A nanobody against a DUF6894 protein from Microvirga

The target is a DUF6894 domain-containing protein from Microvirga, and its sequence here may represent just one domain. The site considered spans helix, strand and neighboring loops, with both nonpolar and acidic side chains. All structures and binding effects described are computed estimates that no experiment has checked.

The target sequence is MPRFYFHIRNGDAFEDRDPEGEDLFDLEDACAEALDVARDFWKDWPHAEIGMAVEVVDEVGQTVLTVPFAAAVDPHSR

The starting nanobody, 114 residues long, is QVQLQESGGGLVQAGGSLRLSCAASGSVSNIDLMGWYRQAPGKQREFVAISIGEVLIYAGSVKGRFTISRDNAKNTVYLQMNSLEPEDTAVYYCNVIVENVAYWGQGTQVTVSA

This is the structural model for those sequences.
Amino acid sequence: MPRFYFHIRNGDAFEDRDPEGEDLFDLEDACAEALDVARDFWKDWPHAEIGMAVEVVDEVGQTVLTVPFAAAVDPHSR
Amino acid sequence: QVQLQESGGGLVQAGGSLRLSCAASGSVSNIDLMGWYRQAPGKQREFVAISIGEVLIYAGSVKGRFTISRDNAKNTVYLQMNSLEPEDTAVYYCNVIVENVAYWGQGTQVTVSA
């Protein structure tokens, strides 16, 4: 199974880098996990911003998806 | 500066079909994500379907019944809704993300009667 890393980015800067990653079947699973990561960060970190994104990176360091927090959360429900 | 125009909602009998459209205009040269969310009365807004690059993701409750598609030449996203159930009744919102900025439509009502 390919391994994906789920970093949290605010603009050009990283807020949190994922050192361990997660083994998932494919890019669809990685996208679903990125949505969960965004929702968890939004819930747990009071300074999370709607302009943040989860950057999904593969084992060779290539960005394969960027999943904006706005896809996972409603800023009006916080 | 992106404007969204949603259309296609309405009243339909259970088992019927509707097709939602959302056209993005303005500064839309690099769309990262297009998608659909919904909010039923008294409930939180929930994810329905999104398109990120070539990846299509559906909520479990709609998978197999709903289909998201895009027309990149028109910067338009569609949601084909088949086998509609009363539980699908909600306001459906278009979501478009351009250069890390999220834009939301005004919402279109979908009502499915038994």

Numbering runs sequentially along each chain and follows no antibody scheme. On the target, the site comprises L27, E28, D29, C31, A32, L35, A70 and A71 in helices, L65 through P68 in a strand, and I50 and P75 in loops. Every swap is in the nanobody's binding loops, CDR1 to CDR3, and each mutant is built on the running best and compared with it. Initially that is the starting nanobody, which has no reliable modeled position on the target, so its residues cannot be assigned contacts.

The first mutant, I52N+V55D+I57L, makes two nonpolar CDR2 side chains polar and moves the branch point of a third. The predicted effect is negative, and no dependable pose emerges. A loss of nonpolar surface may be responsible, but there are no contacts to confirm it.

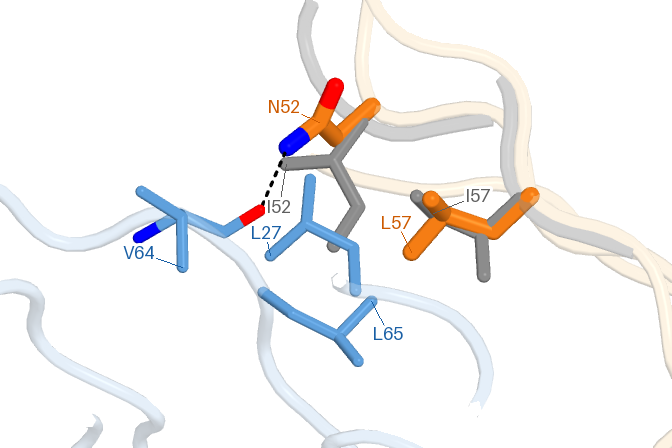
I52N and I57L near target L27, V64 and L65, with the old binder laid onto the new pose, old side chains gray, new ones orange and target residues blue. The close-ups each come from a single predicted structure, whose polar contacts are dashed; the text goes by what most predictions agree on, which may be fewer bonds.

L56I+I97L exchanges leucine and isoleucine in CDR2 and CDR3, altering shape while preserving size. The mutant underperforms in silico. Its placement remains uncertain, which leaves the cause unexplained.

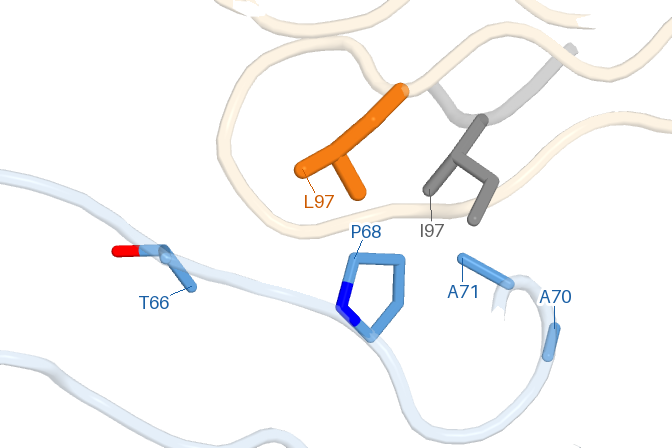
I97L with target T66, P68, A70 and A71.

L33F+I50V+I57L puts an aromatic ring in CDR1 and makes two conservative swaps in CDR2. Predicted affinity is essentially unchanged. This rearrangement of nonpolar bulk does not settle the nanobody on the target.

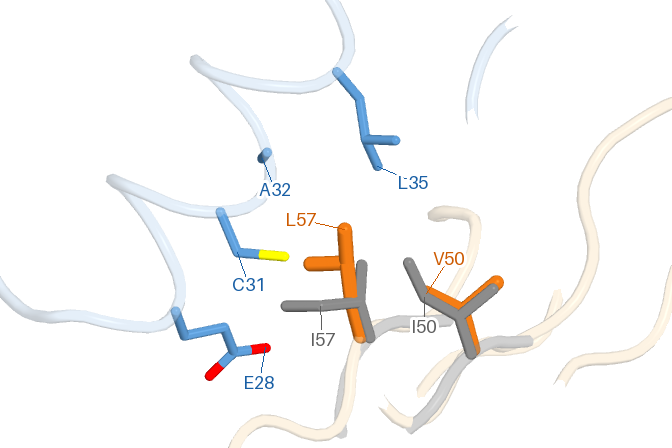
I57L and I50V with target E28, C31, A32 and L35.

In V55A+I57L, the same leucine accompanies a shorter side chain at position 55. The predicted effect is neutral, again without a trustworthy pose.

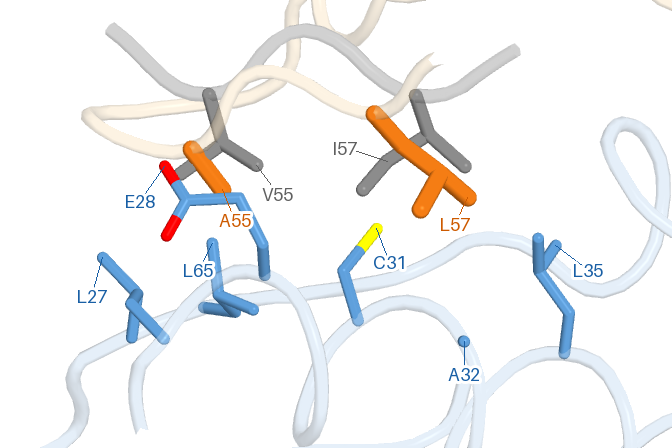
I57L and V55A with target L27, E28, C31, A32, L35 and L65.

I57V+I97V trims one carbon from each of two isoleucines. The mutant performs about as well as the starting nanobody in silico, and its position is still unresolved.

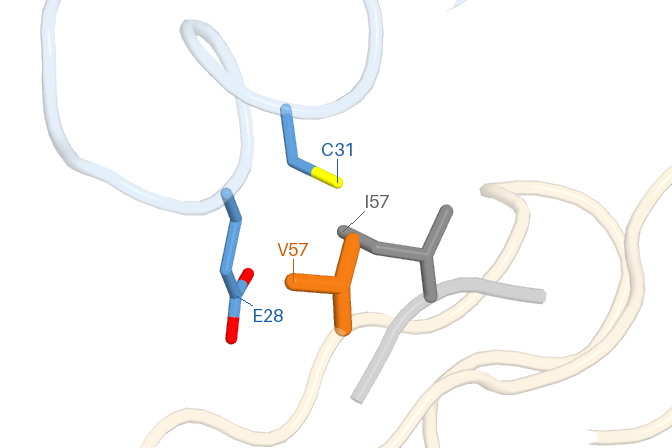
I57V with target E28 and C31.

I52Y+N95D+N100G adds a ring to CDR2, and gives CDR3 a negative charge and a flexible glycine. Predicted affinity decreases. With no defined interface, the loss cannot be traced to any one swap.

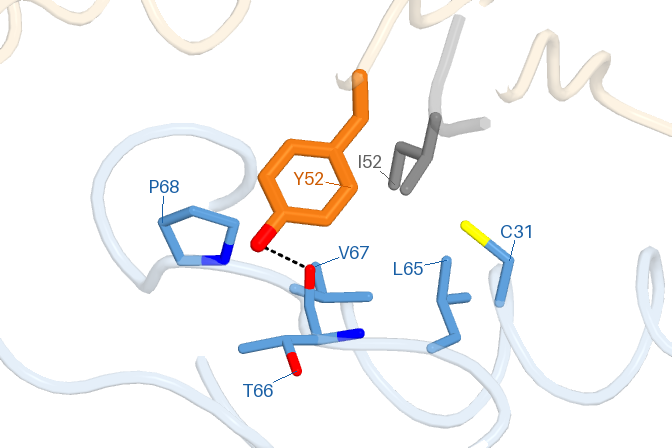
I52Y with target C31 and L65 through P68.

I50P+I97S replaces two isoleucines, one with backbone-restricting proline and the other with small, polar serine. The pair is predicted to destabilize the complex. Either could disturb a loop, though the uncertain model offers no evidence on this.

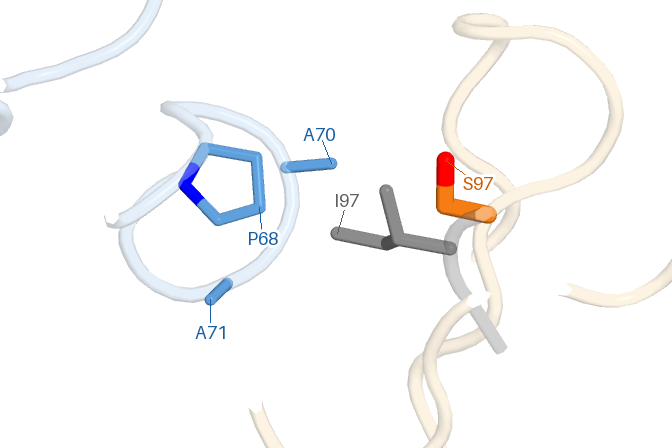
I97S with target P68, A70 and A71.

L33I+V55G+I97V touches all three loops, reshaping one side chain, removing another and shortening a third. Its predicted effect is negative, and there is no credible pose from which to read a reason. The starting nanobody remains the running best.

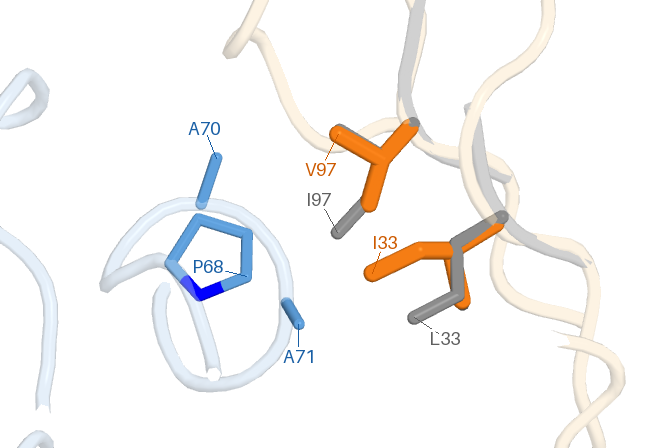
I97V and L33I near target P68, A70 and A71, with the old binder laid onto the new pose.

D32Q+I57L exchanges a CDR1 acid for a longer, neutral amide and pairs it with leucine in CDR2. Predicted affinity increases greatly, and both swaps enter the running best. A defined pose appears, with Q32 resting on target P68 and L57 lying against E28 and A32 of the target helix. Removing a negative charge may ease the approach to an acidic protein. Since I57L brought no gain in three earlier combinations, the glutamine or the pairing probably matters, but neither swap is tested alone.

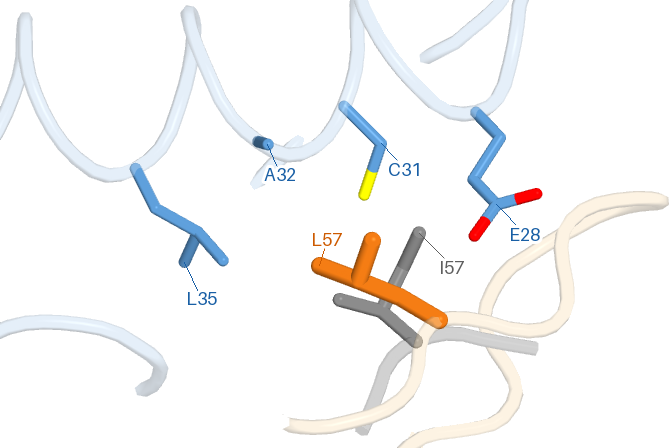
I57L with target E28, C31, A32 and L35.

E54D+L56P+Y58R alters three CDR2 residues, of which E54 and Y58 have no persistent target contact and L56 only grazes target E28. The mutant outperforms in silico, and all three swaps are carried forward. D54 remains uninvolved and P56 still just brushes E28, but R58 forms a salt bridge with that glutamate and hydrogen-bonds to it through the nanobody backbone.

Elsewhere, nanobody L33 gains contact with target A71. Three nanobody interactions disappear: the Y37 hydrogen bond to the A71 backbone, V55 packing on C31, and the K63 salt bridge to E28. Arginine thus takes over from lysine as the glutamate's partner. This pairing plausibly drives the gain, perhaps helped by proline stiffening the loop.

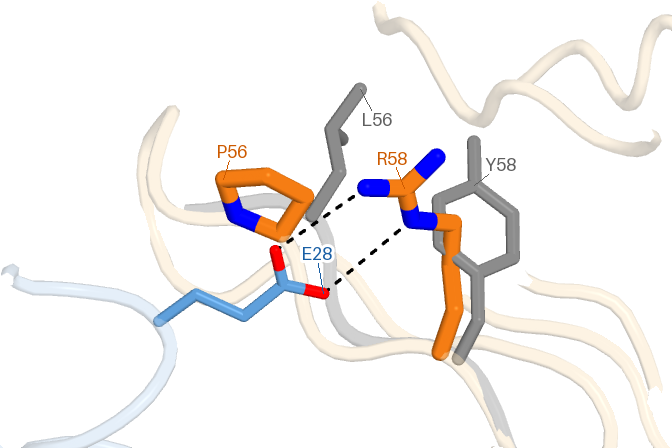
Y58R and L56P with target E28.

R58W+I97L replaces that arginine along with a CDR3 isoleucine that packs against target A70 and A71. The predicted effect is strongly negative, and the model no longer places the nanobody reliably. Tryptophan cannot form a salt bridge, which is a likely cost. I97L may contribute too, having also appeared in an earlier unfavorable mutant.

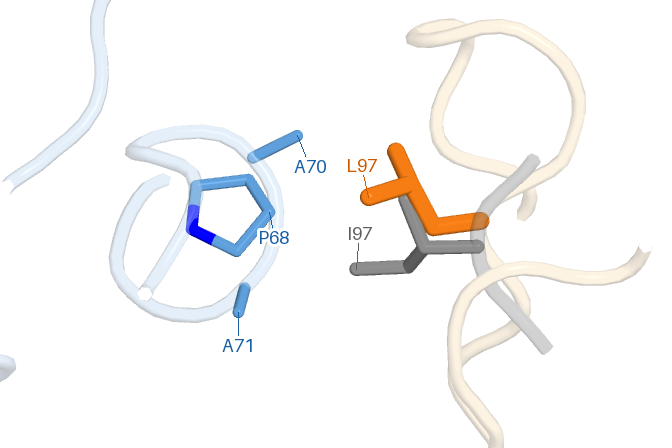
I97L with target P68, A70 and A71.

P56L+R58Y restores two starting residues in place of the proline that skims target E28 and the arginine that bonds to it. Predicted affinity decreases. L56 barely reaches the glutamate, and Y58 makes no lasting contact. Nanobody K63 resumes its bridge to E28, V55 returns to C31 and I97 picks up P68, yet these evidently fail to compensate. Because D54 is retained, the earlier benefit appears to depend on R58, P56 or both.

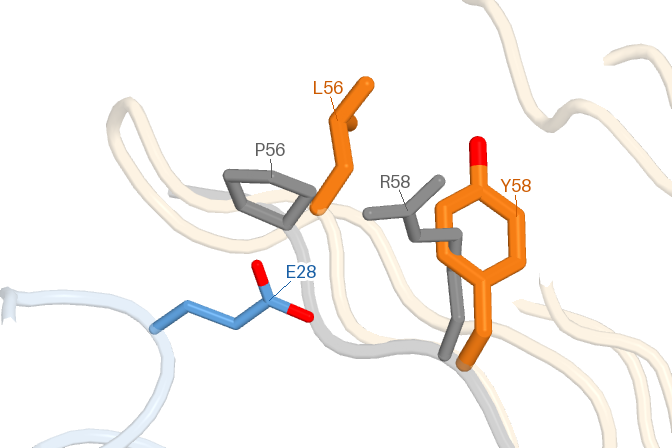
R58Y and P56L with target E28.

P56S+R58Y changes the same two neighbors of target E28, this time with serine at position 56. This mutant also underperforms in silico. Both new residues touch E28 only lightly. The same K63, V55 and I97 contacts appear, while nanobody L33 loses target A71 and L57 loses C31. Tyrosine fares poorly beside either leucine or serine, consistent with a need for arginine, although both mutants also lack the proline.

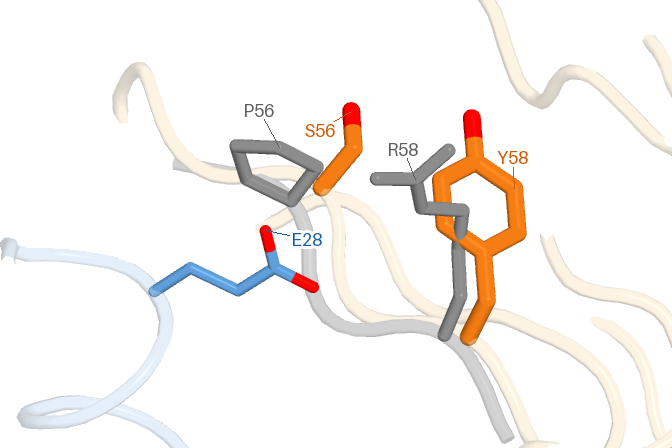
R58Y and P56S with target E28.

L33R+V101I changes a CDR1 leucine that packs on target A71 and a CDR3 valine with no steady contact. The pair is predicted to stabilize the complex and joins the running best. R33 preserves the packing and adds a hydrogen bond to the A71 backbone, while I101 stays out of regular contact. Nanobody I52 gains target L35, V55 regains C31 and N100 reaches target I50, though I97 loses A71. Arginine probably suits this spot because its long stem can pack while its tip donates a hydrogen bond. An indirect contribution from I101 remains possible.

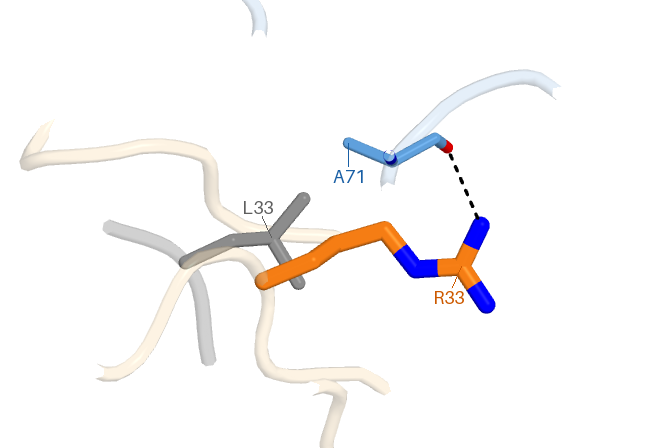
L33R with target A71.

R33L+L57I+I97V replaces the arginine bonded to target A71, the leucine against C31 and A32, and the isoleucine on A70. Predicted affinity decreases sharply, and the pose shifts. L33 now packs on target P68 and A71, I57 on E28 and C31, and V97 on P68 and A70. Nanobody Y37 recovers its bond to the A71 backbone, but Q32 leaves P68, I52 leaves L35 and V55 leaves C31. Losing the arginine's hydrogen bond and branching closer to the backbone at position 57 may together unseat the nanobody. Even conservative swaps can rearrange a close fit.

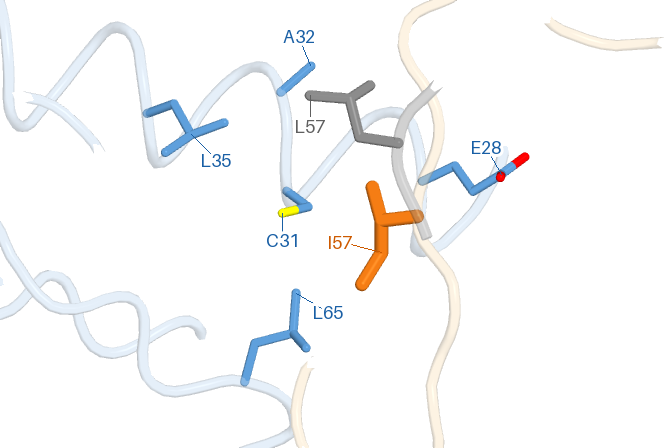
L57I with target E28, C31, A32, L35 and L65.

I52Y+V55A+P56H concentrates on CDR2. In the running best, I52 contacts target C31, L35, L65 and V67, V55 contacts L27, C31 and L65, and P56 grazes E28. The mutant underperforms by a wide margin in silico and has no dependable pose. Tyrosine may crowd the nonpolar patch between helix and strand while alanine underfills it, and histidine removes the proline's restraint on the loop.

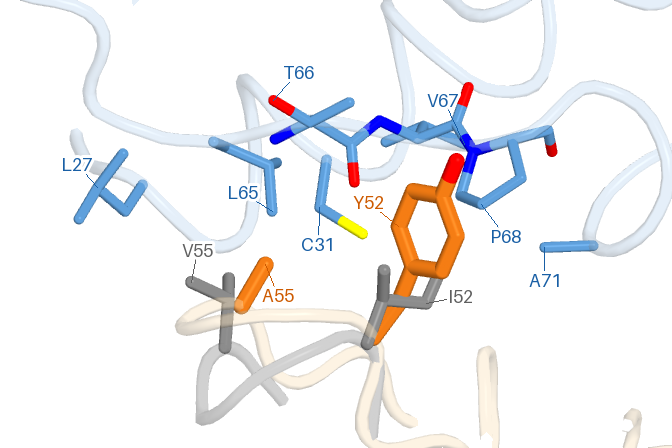
I52Y and V55A near target L27, C31, L65 and V67, with the mutant laid onto the earlier pose.

I52P+L57M+N100D changes the isoleucine on that patch, the leucine on target C31 and A32, and the asparagine lying against target I50 and A70. The combination is predicted to destabilize the complex severely, leaving its geometry uncertain. Proline could distort CDR2, methionine is more flexible than leucine, and aspartate brings charge to nonpolar neighbors. Their separate costs are unknown.

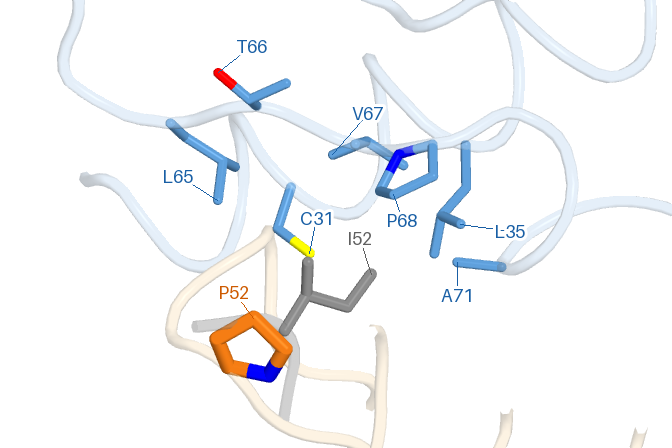
I52P near target C31, L35, L65 and V67, with the mutant laid onto the earlier pose.

R33Q+V55K exchanges the arginine at target A71 and the valine nestled against L27, C31 and L65. The predicted effect is strongly negative. The nanobody adopts a different pose, in which Q33 packs on target T66 and hydrogen-bonds to its backbone, while K55 finds no steady partner. Lysine is probably costly to bury in the valine's place, and glutamine may be too short to do the arginine's job.

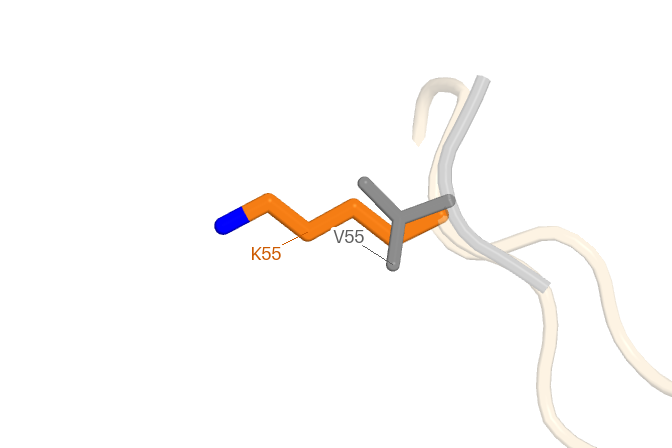
V55K, with the old binder laid onto the new pose and no target residue close enough to draw.

I52R+L57Q places polar groups at two residues that together cover target C31, A32, L35, L65 and V67. Predicted affinity decreases steeply, and no reliable pose survives. These surfaces likely offer too few polar partners to repay stripping water from arginine and glutamine.

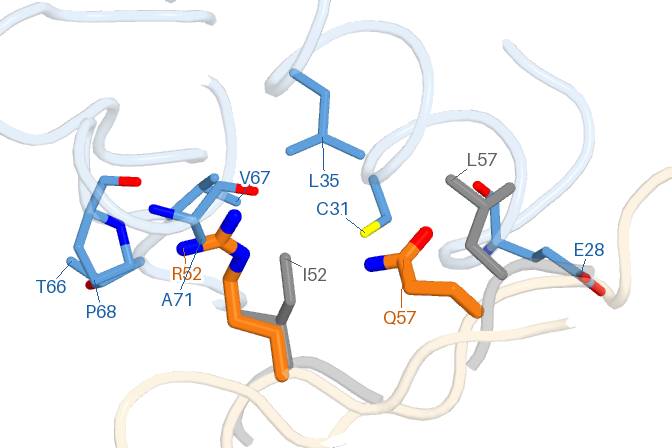
I52R and L57Q near target E28, C31, L35 and V67, with the mutant laid onto the earlier pose.

The best design overall carries D32Q+L33R+E54D+L56P+I57L+Y58R+V101I. It far outperforms the starting nanobody in silico, and its interface is modeled with confidence.

Its sequence is QVQLQESGGGLVQAGGSLRLSCAASGSVSNIQRMGWYRQAPGKQREFVAISIGDVPLRAGSVKGRFTISRDNAKNTVYLQMNSLEPEDTAVYYCNVIVENIAYWGQGTQVTVSA

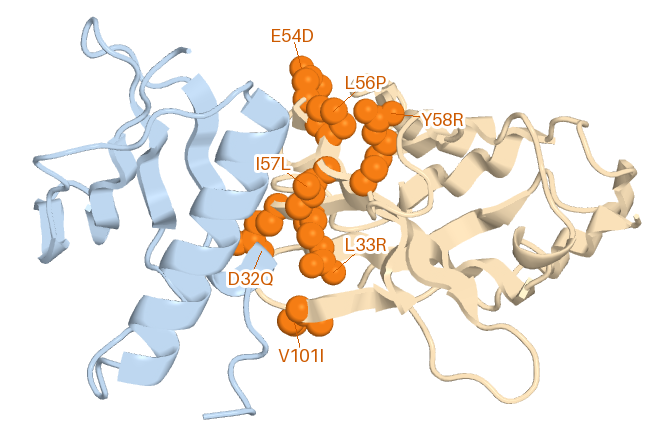
The whole final complex, with the target pale blue, the nanobody pale orange and side chains that differ from the start as orange spheres.

The predictions favor a nonpolar CDR2 core flanked by polar anchors. Medium-sized aliphatic side chains suit the core, with nanobody I52 on target C31, L35, L65 and V67, V55 on L27, C31 and L65, and L57 on C31 and A32. Arginine is favored at both anchors, as R58 pairs with target E28 and R33 bonds to the backbone of target A71. Neutral Q32 on target P68, aliphatic I97 on A70, and uncharged N100 on target I50 and A70 complete the interface. Nanobody P56 may help shape the loop, whereas D54 and I101 have no evident direct role.

The same predictions argue against charged or polar side chains in the core, a ring or proline at position 52, aromatic replacements for R58, and giving up the hydrogen bond at R33. Because every mutant combines swaps, these preferences are better supported as a pattern than as rules for single residues.